# A three-helix minibinder against replication factor A protein 3

The target, replication factor A protein 3 from Gigasporaceae (possibly a single domain of it): MSSENPRSPRINSALRAKYRGETVRLIGKVLEASSKTAKLEASDKGQVQVVLKPGLDEPLNPESYIEVIGRVNDDLSIKEYNHLAIRDPFDLEAYDLAVQLWQRYPNIF

The starting binder, 72 residues long: SLSKKYKKTFERLDKLFDKLAKTDKKKYEKALKKLKKKVDRFRNEQGDRTLNSKEIKKLFKILEEFIEEVEQ

Folding the sequences together gives this model.
């Protein structure tokens, strides 16, 4: 587990294929959730399936925003290591531009 | 909207670097190093926190000011 790597790349749904097998950070809006899985709308509006870590007592709330840190599986789902609730108003579209900056200029961002 | 403003800033940055890379390689590399220093300072101040909307706004302000500095 690479929880000691604070610089895991920030990605959107389309970038998952590039980062198979790697630990990533993805912010999304919860569309639906159970105790075992969640479906998120990522910053590029793509849907991402997340395999939640065990021990979650209650499902994530639909329409809430979370940041997931996890490993991208071969099927492009993300195995959750941790998640963080985002409580402030959040602009996914602006976040996607930041993701694109990181990808466009990887030696700067 | 803020997203339209940020997209315009991003496009200006792309155009600036594309122009410099084609016309003045030394100025291009100097500009890259200058921007990297500004972004590194931003990242160090940010630390490991989630990149919230306030931090995104700060980032794009840094880009805007950098573009103006280089275009002068």

The site centred on a helical stretch of the target that included Ala94, Tyr95, Leu97, Leu101, Trp102 and Arg104 and led on to Tyr105, Ile108 and Phe109. All three binder helices touched this largely hydrophobic surface. The loop before binder helix 3 reached toward target Arg10, Arg25 and Glu67, near the target's Pro89–Asp91 loop.

All structures were computed, and every outcome reflects how a prediction model scored the interface, not a measurement. Each candidate was built on, and compared with, the best design so far, called the template.

## The hydrophobic face and the Pro89–Asp91 loop

Phe17Tyr/Leu63Phe scored below the starting design. Binder residue 17, in helix 1, still lay against target Tyr105, and residue 63, in helix 3, still met target Leu101 and Phe109. Both side chains grew without finding new partners, but the contacts did not reveal which swap was costly.

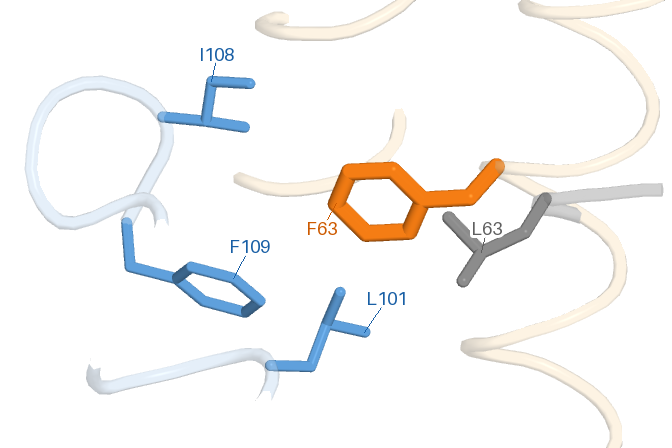
Leu63Phe beside target Leu101, Ile108 and Phe109, with the old side chain gray, the new one orange and the target's residues blue. Dashes in these pictures mark polar contacts in a single prediction; a bond that most other predictions lack is treated as absent in the text.

Lys7Arg/Phe10Met/Leu51Gln/Ser53Asp ranked level with the template and was not kept. In binder helix 1, Arg7 added a salt bridge to target Glu93, while Met10 traded target Arg104 for Leu97. Binder Gln51 kept the leucine's partners and added target Phe90, and binder Asp53 hydrogen-bonded to the backbone of target Asp91. Gains and losses may have cancelled.

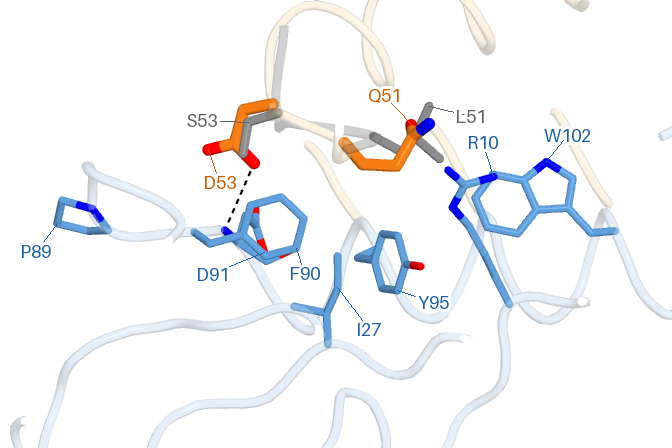
Leu51Gln and Ser53Asp among target Arg10, Pro89, Phe90, Asp91, Tyr95 and Trp102.

Asp14Ile/Leu51Met was predicted to be harmless, but left the template unchanged. Asp14, in binder helix 1, had formed a salt bridge with target Arg104 and a hydrogen bond with Tyr105; isoleucine merely rested against Arg104. In the binder loop, Met51 held on to target Tyr95 and Trp102 but not Arg10.

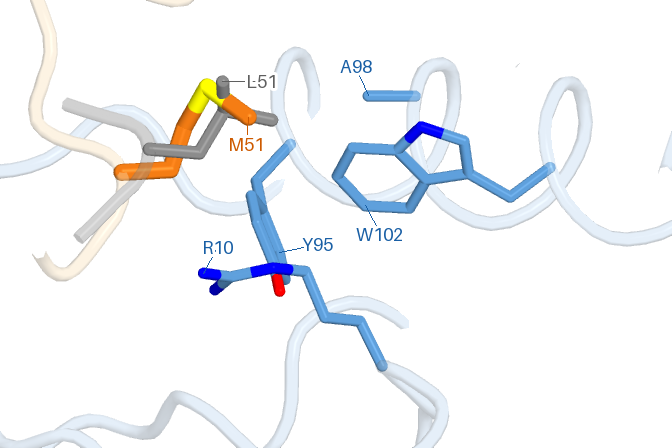
Leu51Met with target Arg10, Tyr95, Ala98 and Trp102.

Ser53Asn was expected to be a stronger binder and became the template. The serine, early in binder helix 3, had only grazed the target's Pro89–Asp91 loop. Asparagine hydrogen-bonded to the backbone of both Pro89 and Asp91 and leaned on Phe90. Its longer reach and its amide, which can both donate and accept hydrogen bonds, probably suited this exposed backbone.

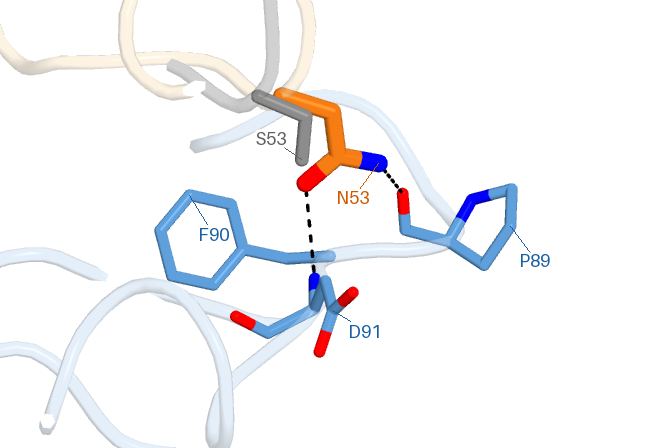
Ser53Asn next to target Pro89, Phe90 and Asp91.

## Contacts around the rim

Tyr6Phe/Lys7Tyr/Asp48Ser/Leu59Ile was inferior by the score. The two helix 1 positions kept their target partners, Ala94 and Leu97. The binder loop, however, lost its backbone hydrogen bonds from residue 48 to target Arg25 and from residue 49 to target Arg10. In helix 3, Ile59 exchanged target Leu101 and Phe109 for Trp102. A loosened loop was one possible cause.

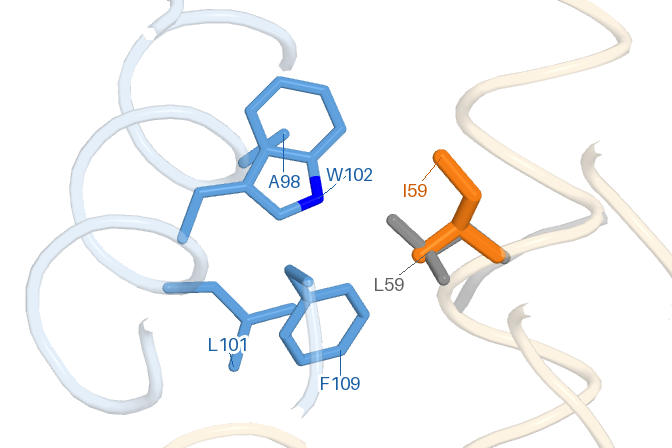
Leu59Ile with target Ala98, Leu101, Trp102 and Phe109.

Leu2Ile/Tyr6Leu/Leu35Gln/Asn53Tyr ranked far lower, and the model could not place it reliably on the target. The swaps removed the amide at binder position 53, put a polar group where binder Leu35 had met target Ile108, and took away the ring over target Ala94. Without a dependable structure, none could be singled out.

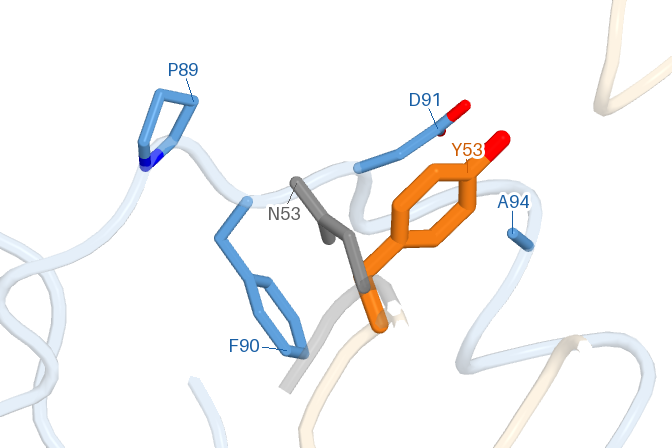
Asn53Tyr near target Pro89, Phe90, Asp91 and Ala94.

Arg49His made no clear difference to the score and was set aside. This binder loop residue had used its backbone to hydrogen-bond to target Arg10, which the histidine only brushed. That bond alone seemed dispensable.

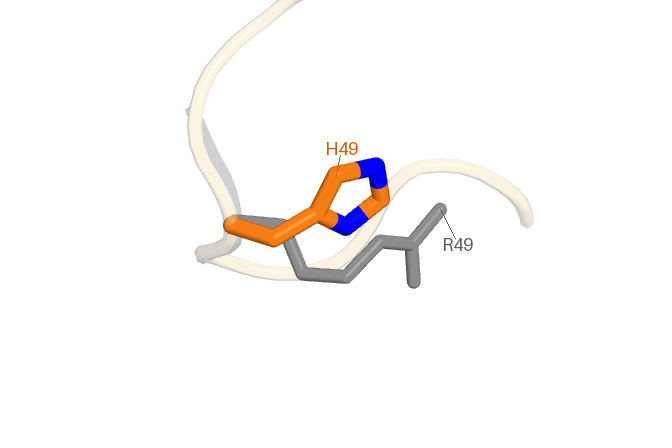
Arg49His, with no target residue near enough to appear.

## Tyr105, Ile108 and their neighbours

Asp14Phe alone was predicted to be very harmful. Phenylalanine touched target Arg104 but gave up both the salt bridge to it and the hydrogen bond to Tyr105. Nearby, binder Phe10 lost Arg104 and binder Leu13 lost Tyr105. Isoleucine had shed the same contacts without a net penalty, so the ring's bulk may have mattered too, or the accompanying Leu51Met may have hidden a cost.

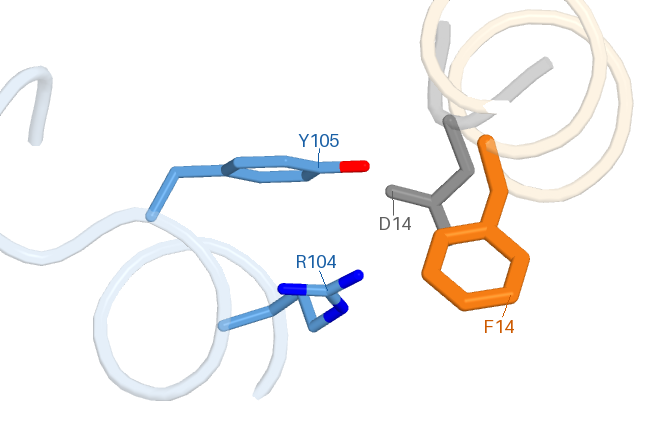
Asp14Phe facing target Arg104 and Tyr105.

Lys36Phe/Phe60His scored far below the template. In binder helix 2, Phe36 settled against target Tyr105 and Ile108, where the lysine had made little contact. In helix 3, Phe60 had covered target Leu97, but histidine found no lasting partner. A more polar ring on this hydrophobic patch was a plausible cause, though it was not tested alone.

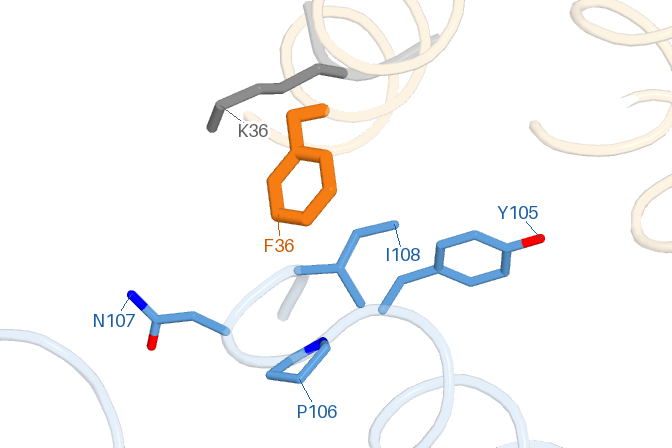
Lys36Phe beside target Tyr105, Pro106, Asn107 and Ile108.

Phe17Tyr/Leu35Phe/Val39Thr/Asp48Lys was expected to be a weaker binder. Binder Phe35 added target Phe109, but binder Tyr17 slipped off Ile108, and Thr39 in helix 2 lost the valine's hold on both. Binder Lys48 no longer made the backbone hydrogen bond to target Arg25. A hydroxyl on the hydrophobic face, or a positive charge near the target's arginines, could have been responsible.

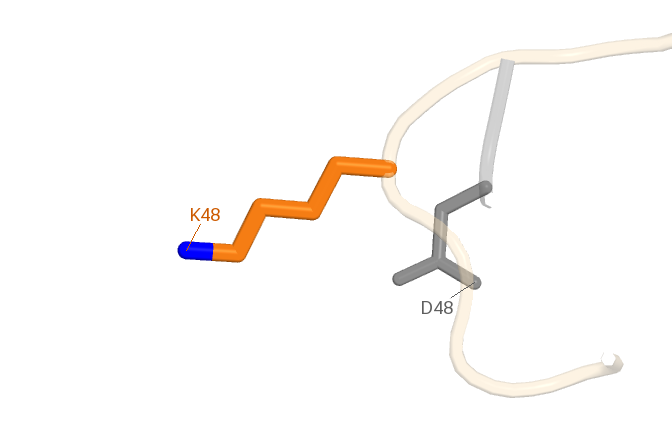
Asp48Lys, with the old binder overlaid on the new pose and no target residue close enough to show.

## The binder's N-terminus, helix 1 and loop

Leu2Lys/Leu51Met was superior by the score and was adopted as the template. Binder residue 2 only skimmed target Asp91 before and after, and binder Met51 again kept target Tyr95 and Trp102 while leaving Arg10. The contacts did not explain the gain. A lysine near an acidic patch and a flexible methionine against aromatic rings were both chemically reasonable.

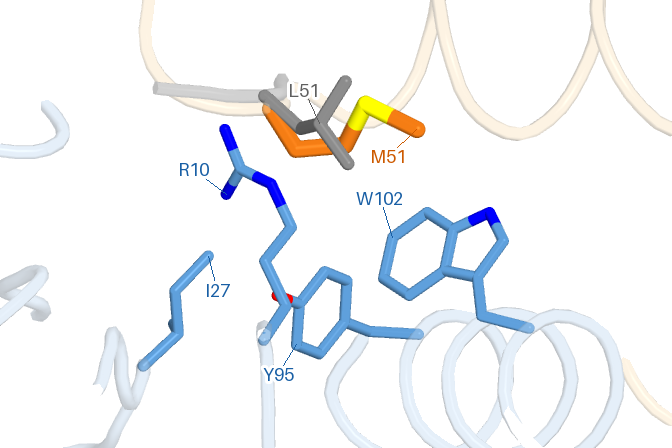
Leu51Met among target Arg10, Ile27, Tyr95 and Trp102.

Ser3Ala/Leu13Phe/Phe17Tyr/Gln46Leu ranked higher, and all four swaps were carried forward. Binder Ala3 stayed against target Glu93 without the serine's hydrogen bond, and binder Phe13 reached target Phe109 as well as Tyr105. Binder Tyr17 kept target Tyr105 and Ile108, while Leu46 in helix 2 remained marginal. Binder Asp14 also nestled against target Arg104 and Tyr105, and the backbone of binder Lys2 hydrogen-bonded to target Asp91. Helix 1 may have seated better overall, but no swap was isolated.

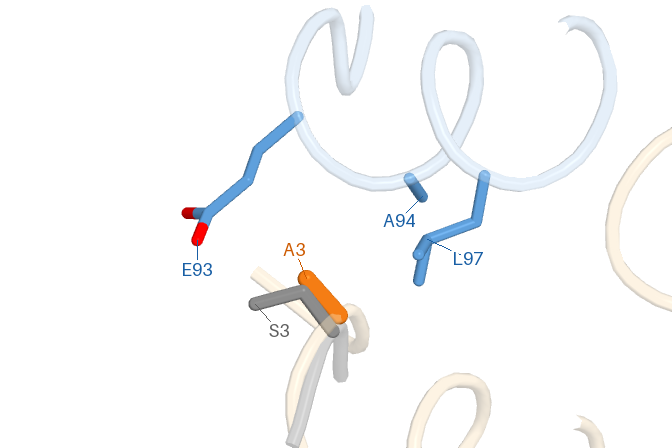
Ser3Ala with target Glu93, Ala94 and Leu97.

Ser1Tyr/Asp48Gln/Asn52Val/Leu63Trp was markedly inferior by the score. The binder lost its hydrogen bonds from residues 1 and 2 to target Asp91, and from the backbone of residue 48 to target Arg25. Binder Val52 gained target Phe90, while Trp63 only matched the leucine's partners, target Leu101 and Phe109. Lost polar anchors or crowding by the tryptophan could have accounted for the drop.

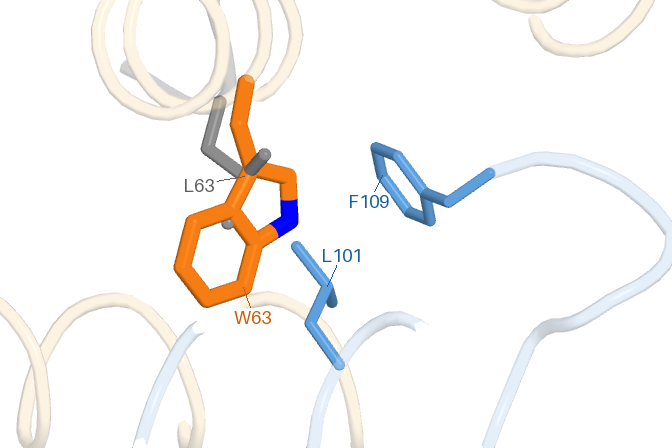
Leu63Trp against target Leu101 and Phe109.

## Around Leu101, Trp102 and Arg104

Lys7Arg/Asp14Glu/Asp48Asn/Leu59Ile scored on a par with the template, which stayed in place. Binder Arg7 still lay on target Leu97, Glu14 preserved the polar bonds to target Arg104 and Tyr105, and Asn48 kept the backbone bond to target Arg25. Binder Leu59 had touched target Ala98, Leu101, Trp102 and Phe109, whereas isoleucine retained only Trp102, at no apparent net cost.

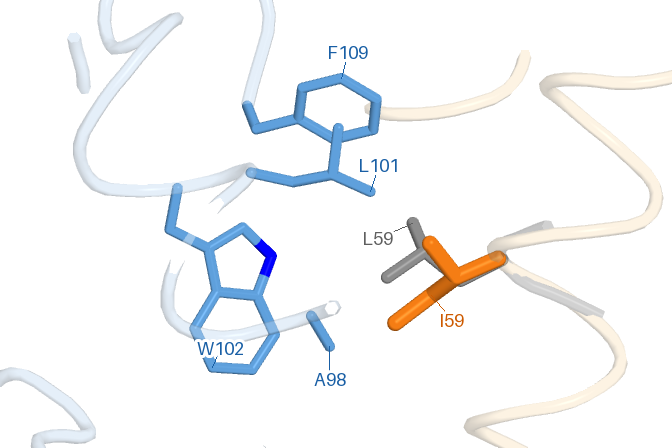
Leu59Ile amid target Ala98, Leu101, Trp102 and Phe109.

Asp14Phe/Asn53Phe was predicted to be harmful. Binder Phe14 again forfeited the polar bonds to target Arg104 and Tyr105, and binder Phe53 made no persistent contact with the target loop that asparagine had gripped. Neither ring could supply the hydrogen bonding it replaced, which probably explained the decline.

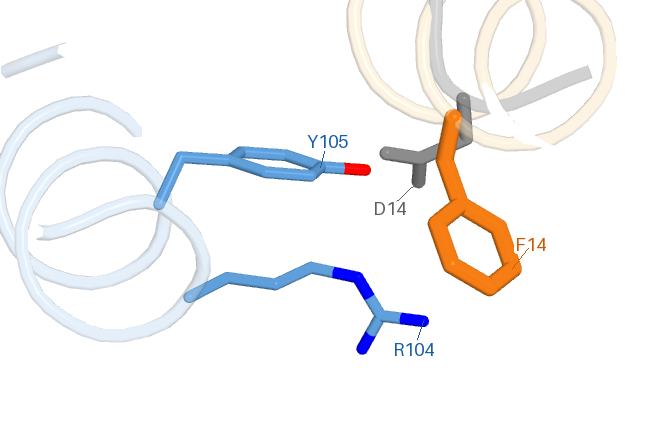
Asp14Phe beside target Arg104 and Tyr105.

Leu59Val was predicted to be harmless, though not helpful, and was not retained. The shorter binder side chain scarcely reached target Leu101 and Phe109, and binder Phe13 also lost Phe109. Despite its central place, leucine at 59 appeared not to be essential.

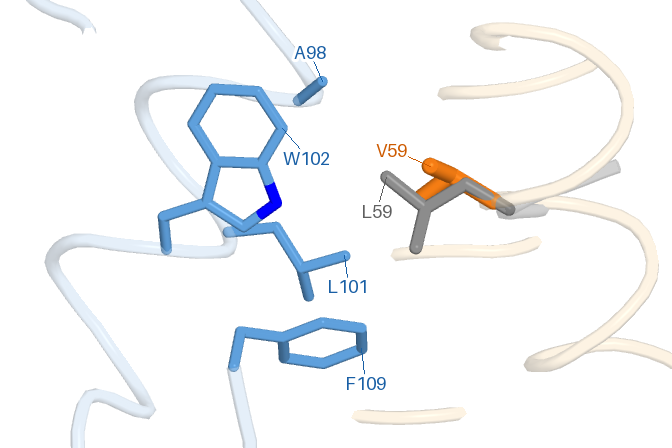
Leu59Val with target Ala98, Leu101, Trp102 and Phe109.

Leu59Ile by itself tied roughly with the template and did not replace it. The isoleucine again touched only target Trp102, and target Phe109 lost binder Phe13 but gained binder Arg43. This suggested that the swap had not caused the earlier drop in the candidate containing Asp48Ser.

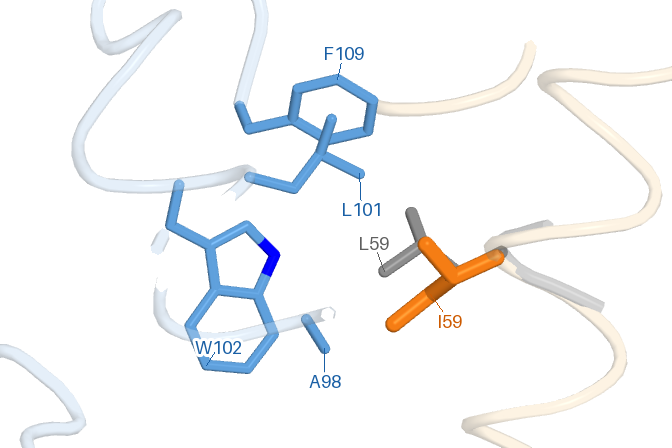
Leu59Ile near target Ala98, Leu101, Trp102 and Phe109.

## The edges of the aromatic patch

Phe13Leu/Tyr17Ile ranked about the same, so the template kept both rings. The two binder positions stayed on target Tyr105, although residue 13 lost target Phe109 and residue 17 lost Ile108. Aliphatic cover seemed sufficient, which argued against crediting the earlier gain to these rings alone.

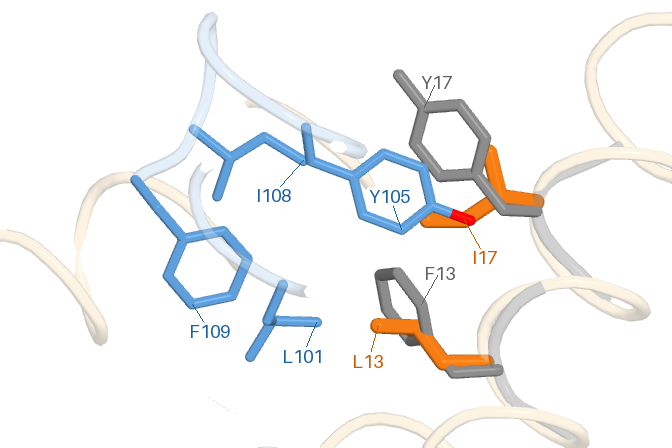
Phe13Leu and Tyr17Ile with target Leu101, Tyr105, Ile108 and Phe109.

Leu32Lys/Arg49Asn left the score essentially unchanged and was not taken up. Lys32, in binder helix 2, gave up the leucine's contact with target Ile108, and binder Asn49 lacked the backbone bond to target Arg10. Both contacts appeared to be peripheral.

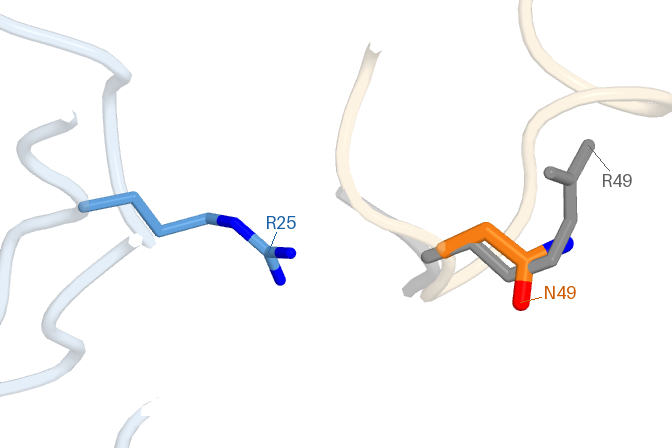
Arg49Asn near target Arg25.

## What the predictions favored

The best design carried Leu2Lys/Ser3Ala/Leu13Phe/Phe17Tyr/Gln46Leu/Leu51Met/Ser53Asn. It ranked far above the start, with a confidently predicted interface.

Its sequence: SKAKKYKKTFERFDKLYDKLAKTDKKKYEKALKKLKKKVDRFRNELGDRTMNNKEIKKLFKILEEFIEEVEQ

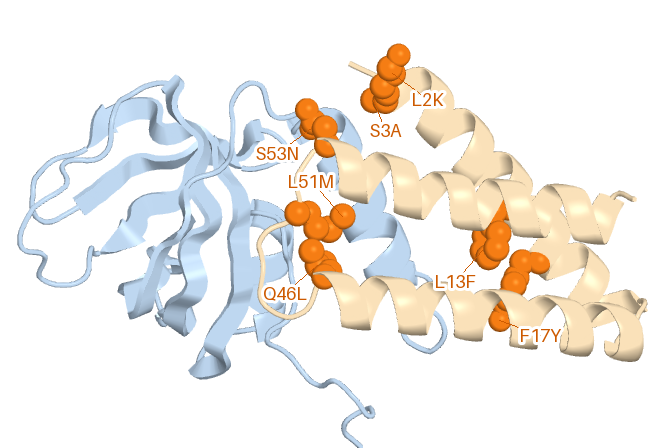
The final complex, with the target pale blue, the binder pale orange and the side chains that differ from the start as orange spheres.

The predictions favored a hydrophobic face held between polar anchors. Binder Phe10, Phe60 and Leu63 covered the target's Leu97 and Leu101, residues 13 and 17 covered Tyr105, and Leu35 and Val39 covered Ile108. Binder Met51 and Ile56 met target Tyr95. More packing was not always better: leucine, isoleucine and valine scored alike at binder position 59, and positions 13 and 17 accepted aliphatic or aromatic side chains.

The clearest preferences, each supported by a single swap, were asparagine over serine at binder position 53, facing the target's Pro89–Asp91 backbone, and aspartate over phenylalanine at 14, facing target Arg104 and Tyr105. Glutamate also fitted at 14, and isoleucine was tolerated in one combination. Aspartate or asparagine at binder position 48 preserved the backbone bond to target Arg25, and serine at position 1 bonded to target Asp91.

The swap most clearly to avoid was phenylalanine at binder position 14. Aromatic rings at 1, 53 or 63, more polar residues at 35, 39 or 60, and serine, lysine or glutamine at 48 appeared only in lower-ranked candidates. They always came with other swaps, so those warnings remained tentative.